Target: molybdenum-pterin-binding protein (conjectural) from Thermoproteaceae.

Target sequence: MVVRVKTRVWVDKDGQEIIGPGIYNILKALEETGSIASAARKLGYSYKFIWTYIKKLEDVLGVPLVESRRGGKERGVSELTEVGKLLLSYYENMNKEVEQVVRAWEGKFTELLSHLDQYVSKPSREEEEIPYYEEE

Starting minibinder sequence: QEFSEEEVEELLEFFLDWLRLHYGVSQEEAREIRRLVEGAEDPQELLLELIEQVFGENDREKEEEFWEIFKEYMEVEDQ

Modelled complex:
């Protein structure tokens, strides 16, 4: 028997998602690859979508999440700002705690589901027949 | 509303990326949805129905956000 507790955890600011599993993967891929184009290719998103969504997030937060590298000719090269890196670390730390709770409850549900046979009742021999009152 | 064939294709790509980002749809599932829409008799109609099913009447603020970002998305390559 395999029991899985499934979750999706994200953080909203005023009803707008600022980080969740998808945004985390984007920012992490950007940190690893050093460009929006490479992050998009790695994750299978269009460049246009990732760029547009990052700009929307920056507008919601009021601060930049990515900055172009200085002194280079490559316009696609971007680094996470300090805020971008903080979002990653905060989300990672939150998820560590959530995963601990998830694992604990998978154990609890596994225990429950492994013992459902004790809740299947059968009448005893003395209780196999229940009389019906039809003539009184 | 009528969209050109190019606009329907752009909306489909945007919608699939949105599903992957916000709803955990896998890349394989997104590919299947693309096939369904592209193979439909009226791809625009099916796509708009799917968009309405995702947001429905329950999350108009999220639907407004979707369309606002899509408008910005369409403007990126006109520059």
């Amino acid at each position: 028997m395999v029991v899985r507790v499934k979750t999706r955890v994200w953080v909203d600011k005023d009803g707008q998602e600022i980080i969740g599993p998808g945004i985390y993967n984007i920012l992490k891929a950007l940190e690893e690859t050093g460009s929006i184009a490479s992050a998009a290719r790695k994750l299978g998103y269009s460049y246009k979508f990732i760029w547009t969504y990052i700009k929307k997030l920056e507008d919601v937060l009021g601060v930049p999440l990515v900055e172009s590298r200085r002194g280079g000719k490559e316009r696609g090269v971007s680094e996470l700002t300090e805020v971008g890196k903080l979002l990653l670390s905060y989300y990672e730390n939150m998820n560590k705690e959530v995963e601990q709770v998830v694992r604990a409850w998978e154990g609890k549900f596994t225990e429950l589901l492994s013992h459902l046979d004790q809740y299947v009742s059968k009448p005893s021999r003395e209780e196999e027949e229940i009389p019906y009152y039809e003539e009184e | 509303q009528e969209f050109s064939e190019e606009e329907v294709e752009e909306l489909l790509e945007f919608f699939l990326d949105w599903l992957r980002l916000h709803y955990g749809v896998s890349q394989e599932e997104a590919r299947e949805i693309r096939r369904l829409v592209e193979g439909a008799e009226d791809p625009q109609e099916l796509l708009l129905e799917l968009i309405e099913q995702v947001f429905g009447e329950n999350d108009r603020e999220k639907e407004e956000e979707f369309w606002e970002i899509f408008k910005e998305y369409m403007e990126v390559e006109d520059q």

All structures and binding effects described here are computed predictions, not experimental measurements.

## Design 1: R20M

The takeaway for R20M is that predicted binding improves. In the binder's first helix, R20 lies against target Y45 and hydrogen-bonds to the backbone of target L43 and G44. Methionine keeps only the Y45 contact, so the contacts alone do not explain the gain. A neutral side chain may simply cost less to shield from water beside that ring. This design becomes the parent for the mutations that follow.

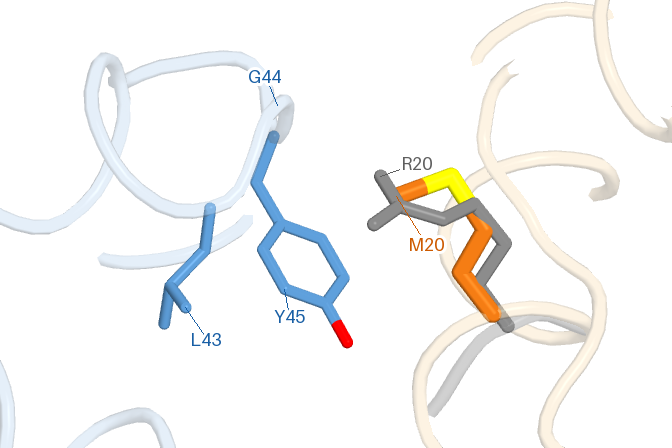
R20M beside target L43, G44 and Y45, with the old side chain in gray, the new one in orange and target residues in blue. Here and below, any dashes link polar atoms that lie close in one sampled model; a bond that most other predictions lack is treated as absent in the text.

## Design 2: M74L

The M74L variant's predicted affinity is maintained. Methionine and leucine alike only graze target K48 from the binder's fourth helix, so this hydrophobic swap probably has little to act on. The parent stays.

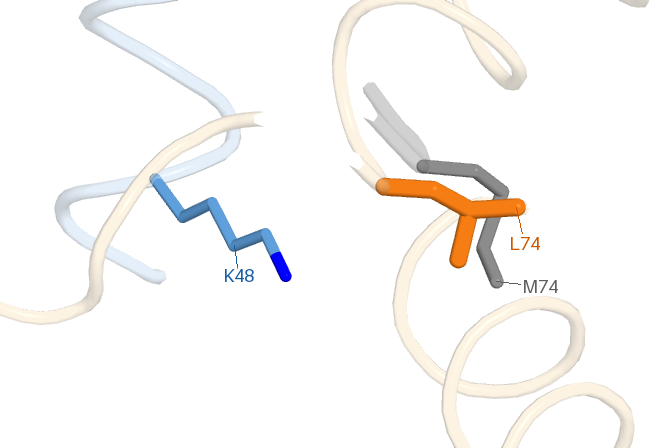
M74L near target K48.

## Design 3: E10R and L21R

If E10R with L21R is tested, it is expected to come out far behind the parent. In the parent's first helix, E10 forms a salt bridge with target K48, and L21 nestles among target G22, I23, I26, Y45, F49 and Y53. The variant cannot be placed reliably on the target. Charge repulsion at K48 and a charge forced into a hydrophobic pocket are both plausible causes. Neither mutation is kept.

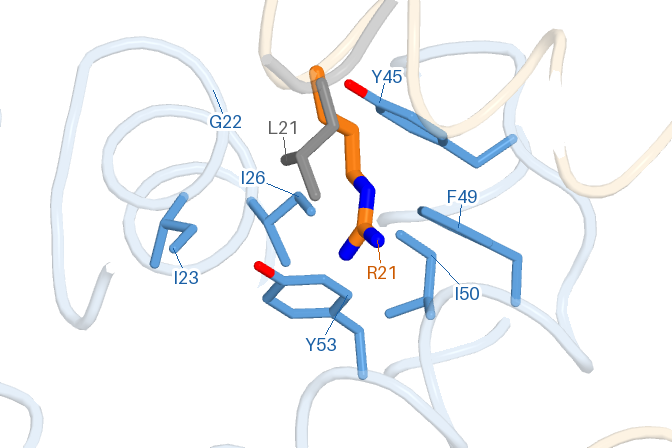
L21R, with the variant overlaid on the parent's pose, among target I23, I26, Y45, F49 and Y53.

## Design 4: Q27L

With Q27L in place, the binder is predicted to bind as before. Either side chain rests against target G44 from the second helix. Elsewhere, binder W18 gains contact with target F49, and binder E72 no longer sits near the like charge of target D59. These shifts look helpful but bring no clear benefit, and the parent is unchanged.

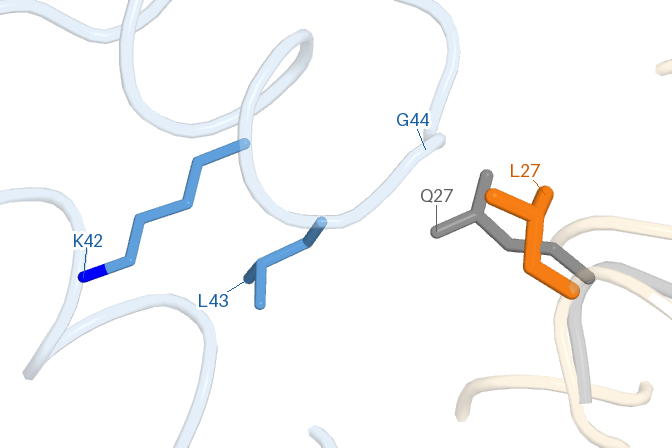
Q27L beside target K42, L43 and G44.

## Design 5: D17Q and L21M

For the binder carrying D17Q and L21M, modelled association is on par with the parent. In the first helix, Q17 preserves the aspartate's hydrogen bonds to target S46 and its packing against Y45 and F49. Binder M21 loses target I26 but holds the rest of the pocket, while binder K62 gains a salt bridge to target D12. Flexible, hydrophobic methionine seems a reasonable substitute for leucine, though the pair is not carried forward.

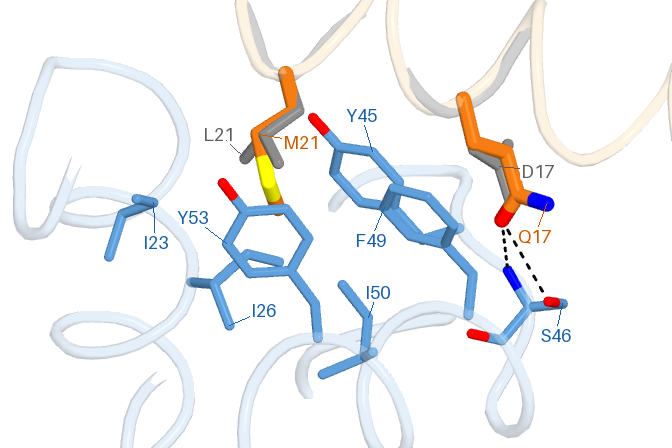
L21M and D17Q with target I23, I26, Y45, S46, F49 and Y53.

## Design 6: F14H and K62I

The takeaway for F14H with K62I is that predicted binding deteriorates sharply. In the first helix, H14 still meets target F49, but with a smaller, more polar ring. In the fourth, I62 gives up the lysine's salt bridge to target E17 and finds no lasting contact. Either change could account for the drop, and both are discarded.

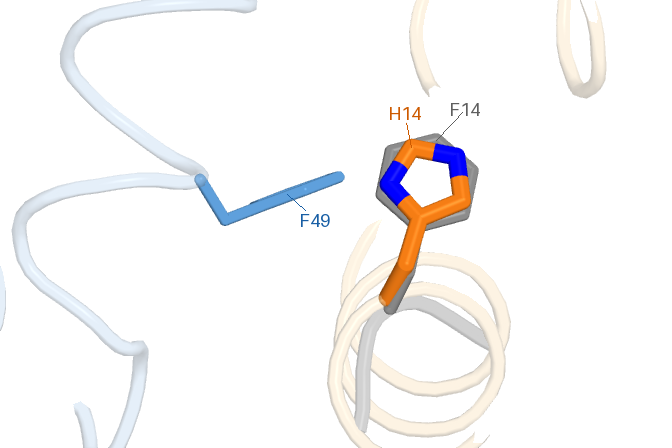
F14H against target F49.

## Design 7: F14I and E68R

The predicted affinity of the F14I and E68R variant falls steeply. Binder I14 touches target F49 without an aromatic face to offer it. Binder E68, in the fourth helix, only brushes target Q16, whereas R68 brings a positive charge close to target K56. The salt bridge from binder E10 to target K48 also disappears. Poorer packing and electrostatics may both contribute, despite a new contact between binder I69 and target F49. The parent stands.

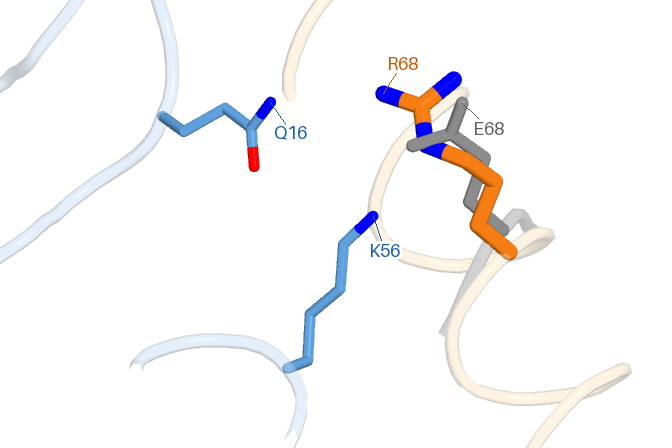
E68R near target Q16 and K56.

## Design 8: L21Y and V76Y

A design with L21Y and V76Y is expected to finish behind the parent. Binder Y21 stays in the pocket but trades packing on target I23 for a hydrogen bond to its backbone, and loses the backbone hydrogen bond to target Y45. In the binder's terminal loop, Y76 adds target Y47 to the valine's contacts with K48 and W51. Binder H22 loses its hydrogen bonds to target R8 and E17, suggesting that added bulk disturbs the fit. Neither mutation is retained.

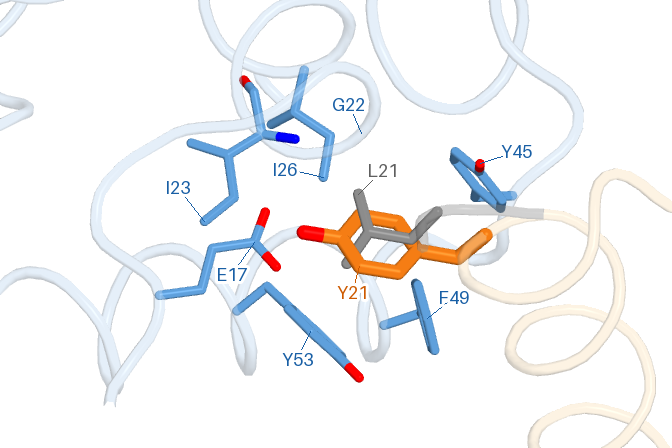
L21Y among target E17, G22, I23, I26, Y45, F49 and Y53.

## Design 9: H22D and E65M

With H22D and E65M, the binder is predicted to hold the target much more loosely. In the first helix, H22 packs against and hydrogen-bonds to target E17 and Y53. Aspartate keeps the Y53 bond but loses the packing and sets a negative charge beside E17. In the fourth helix, M65 still touches target Q16 but drops the glutamate's hydrogen bond to Y53. Repulsion is a likely contributor, though its effect is not isolated. The pair is set aside.

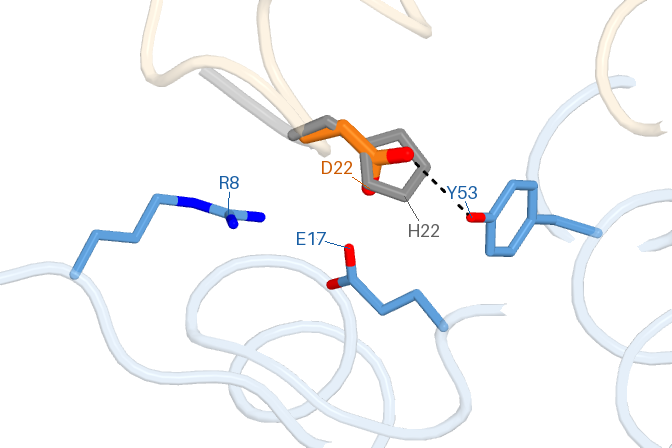
H22D with target R8, E17 and Y53.

## Design 10: F14L and M20R

For the binder carrying F14L and M20R, computed association is strongly disfavored relative to the parent. Binder R20 regains its hydrogen bonds to the backbone of target L43 and G44, and binder L14 still touches target F49, but binder D17 loses its bond to the target S46 backbone. Undoing R20M presumably costs something, and the size of the drop suggests that losing the ring at position 14 does too. The parent keeps F14 and M20.

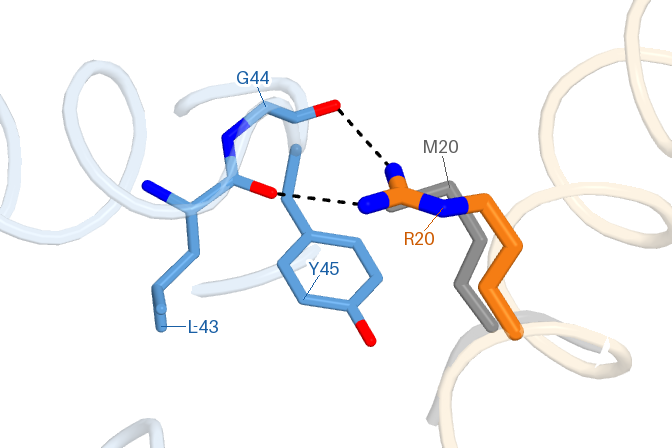
M20R beside target L43, G44 and Y45.

## Design 11: H22M and E65D

The takeaway for H22M with E65D is that predicted binding holds steady. Binder M22 lies against target E17 without the histidine's hydrogen bonds to R8, E17 and Y53. Binder D65 hydrogen-bonds to target Q16 instead of Y53. Set beside design 9, this suggests that the bonds at position 22 can be spared if the side chain still packs and is not acidic, although the accompanying mutations differ. The parent remains.

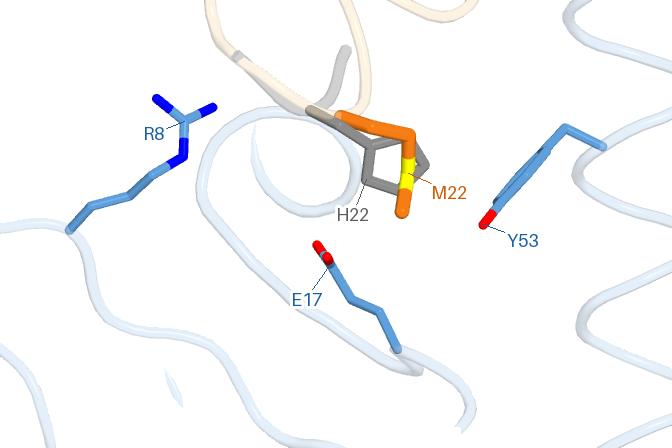
H22M with target R8, E17 and Y53.

## Design 12: D17Y

The D17Y variant's predicted affinity is essentially unchanged. Tyrosine keeps the contacts with target Y45 and F49 and the hydrogen bond to the S46 backbone, while packing replaces the other hydrogen bond to S46. As in design 5, binder position 17 appears not to need a negative charge. The mutation is not adopted.

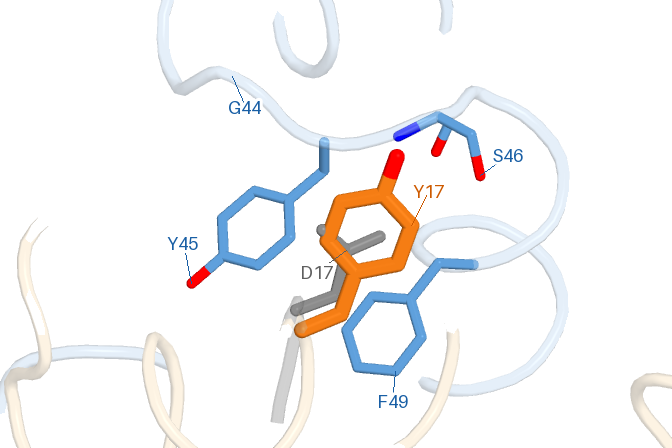
D17Y beside target G44, Y45, S46 and F49.

## Design 13: E13N and L21S

If E13N with L21S is tested, it is predicted to trail the parent by a wide margin. Position 13, in the binder's first helix, makes no consistent target contact with either residue. Binder S21 reaches only target Y45 and F49, and binder H22 stops packing against target E17. A small polar side chain leaving the pocket underfilled is the likelier cause. Both mutations are dropped.

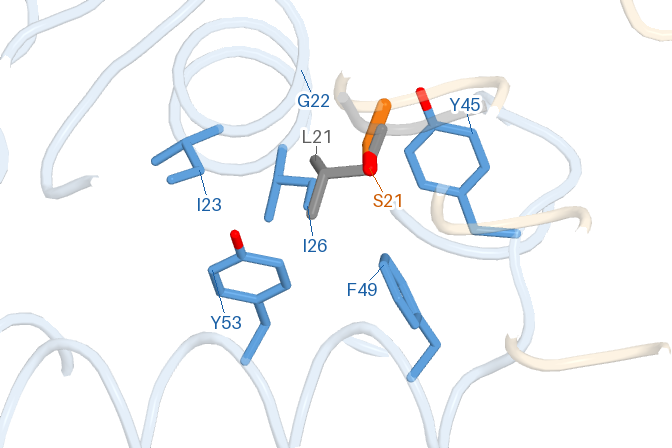
L21S among target G22, I23, I26, Y45, F49 and Y53.

## Design 14: L21I and Q27N

Once L21I and Q27N are introduced, modelled binding is much looser. Binder I21 loses target I23 and Y53, along with the backbone hydrogen bond to Y45. The shorter binder N27 only skims target L43 and G44. Isoleucine matches leucine in size but branches nearer the backbone, so pocket fit may depend on shape, though Q27N could share the blame. The parent is retained.

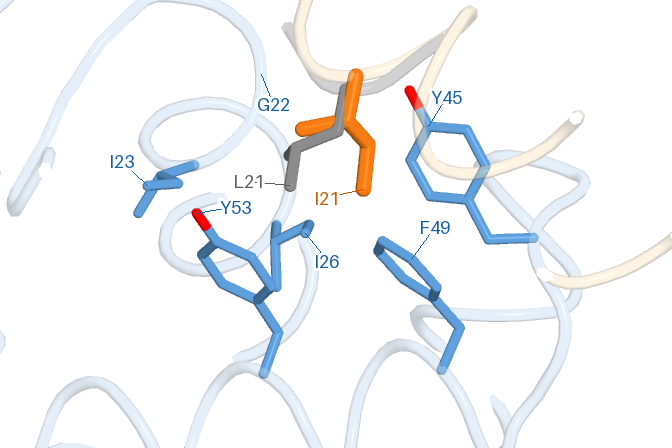
L21I among target G22, I23, I26, Y45, F49 and Y53.

## Design 15: L21V

For the binder carrying L21V, predicted association is strongly disfavored. Valine keeps target G22, Y45 and F49 but loses I23, I26, Y53 and the backbone hydrogen bond to Y45. New contacts from binder W18 to target F49 and binder Q27 to the target G44 backbone do not compensate. This single mutation isolates position 21 and suggests that a hydrophobic side chain there also needs reach. L21 stays.

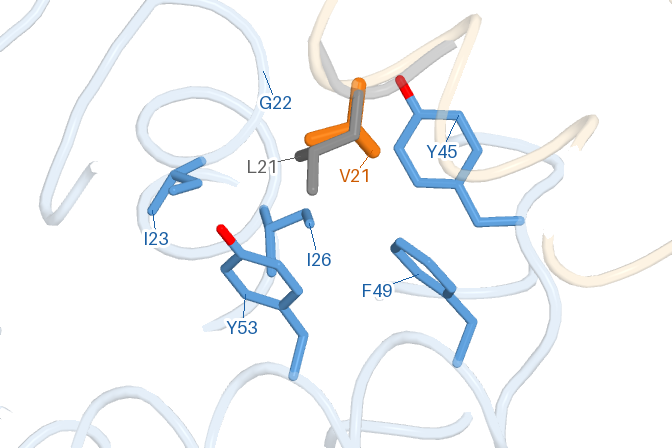
L21V among target G22, I23, I26, Y45, F49 and Y53.

## Design 16: E65Q and I69L

The takeaway for E65Q with I69L is that predicted binding improves. Both lie in the binder's fourth helix. Q65 still rests on target Q16 and hydrogen-bonds to the target G15 backbone in place of Y53. Binder L69 keeps target Y53 and K56 and adds T52, while binder E72 is no longer close to target D59. A neutral amide may suit the acidic stretch around target D14 and E17, and leucine may fit the target helix better, but neither mutation is tried alone. Both join R20M in the new parent.

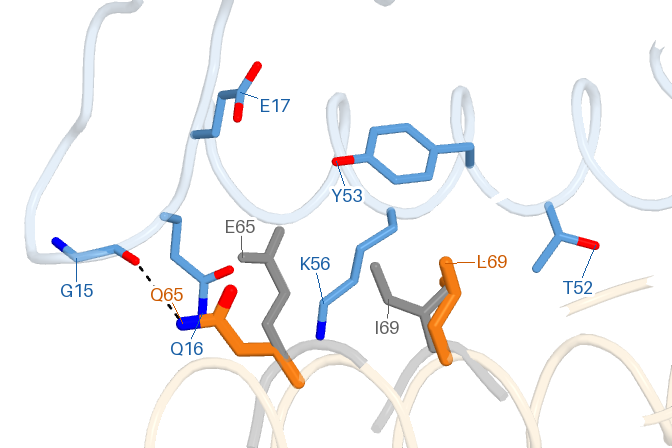
I69L and E65Q with target G15, Q16, E17, T52, Y53 and K56.

## Design 17: E75K

The E75K variant's computed affinity is about that of the new parent. Neither residue at this fourth-helix position engages the target consistently, which probably explains why reversing the charge matters so little. The mutation is not kept.

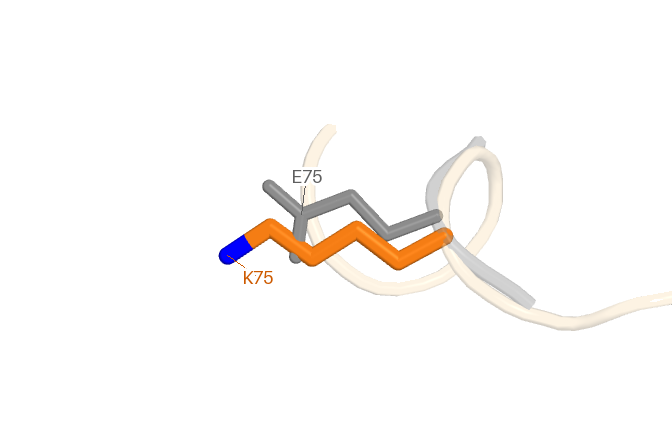
E75K, with no target residue close enough to be drawn.

## The best design and what the target favors

Design 16 is the best overall. It carries R20M, E65Q and I69L and is predicted to bind better than the starting design, with a confidently modelled interface.

Final sequence: QEFSEEEVEELLEFFLDWLMLHYGVSQEEAREIRRLVEGAEDPQELLLELIEQVFGENDREKEEQFWELFKEYMEVEDQ

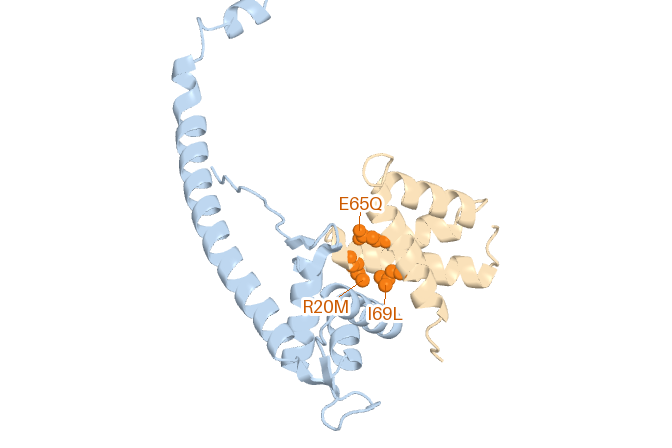
The final complex, with the target in pale blue, the binder in pale orange and the R20M, E65Q and I69L side chains as orange spheres.

The predictions favor a binder anchored by L21 in the pocket formed by target G22, I23, I26, Y45, F49 and Y53. Methionine appears tolerated there. Valine is strongly disfavored, and designs with isoleucine, serine, arginine or, less severely, tyrosine also fall behind, each alongside another mutation.

Around that anchor, the predictions favor methionine over arginine at binder position 20, against target Y45. Binder F14 is best left against target F49, since every design replacing it fares much worse, although none changes it alone. Binder position 17 accepts varied side chains that pack on target Y45 and F49 and hydrogen-bond to the S46 backbone. Binder position 22 seems to accept histidine or methionine against target E17.

On the fourth helix, the favored pairing is a neutral hydrogen-bonding Q65 near target G15 with a hydrophobic L69 against target T52, Y53 and K56. Binder E10, Y73 and V76 complete the interface around target K48, though their separate contributions are untested. The mutations tried singly at binder positions 27, 74 and 75 make little predicted difference. Avoid an acidic residue beside target E17 and basic residues facing target K48 or K56, as each appears in a design with a large predicted loss of binding.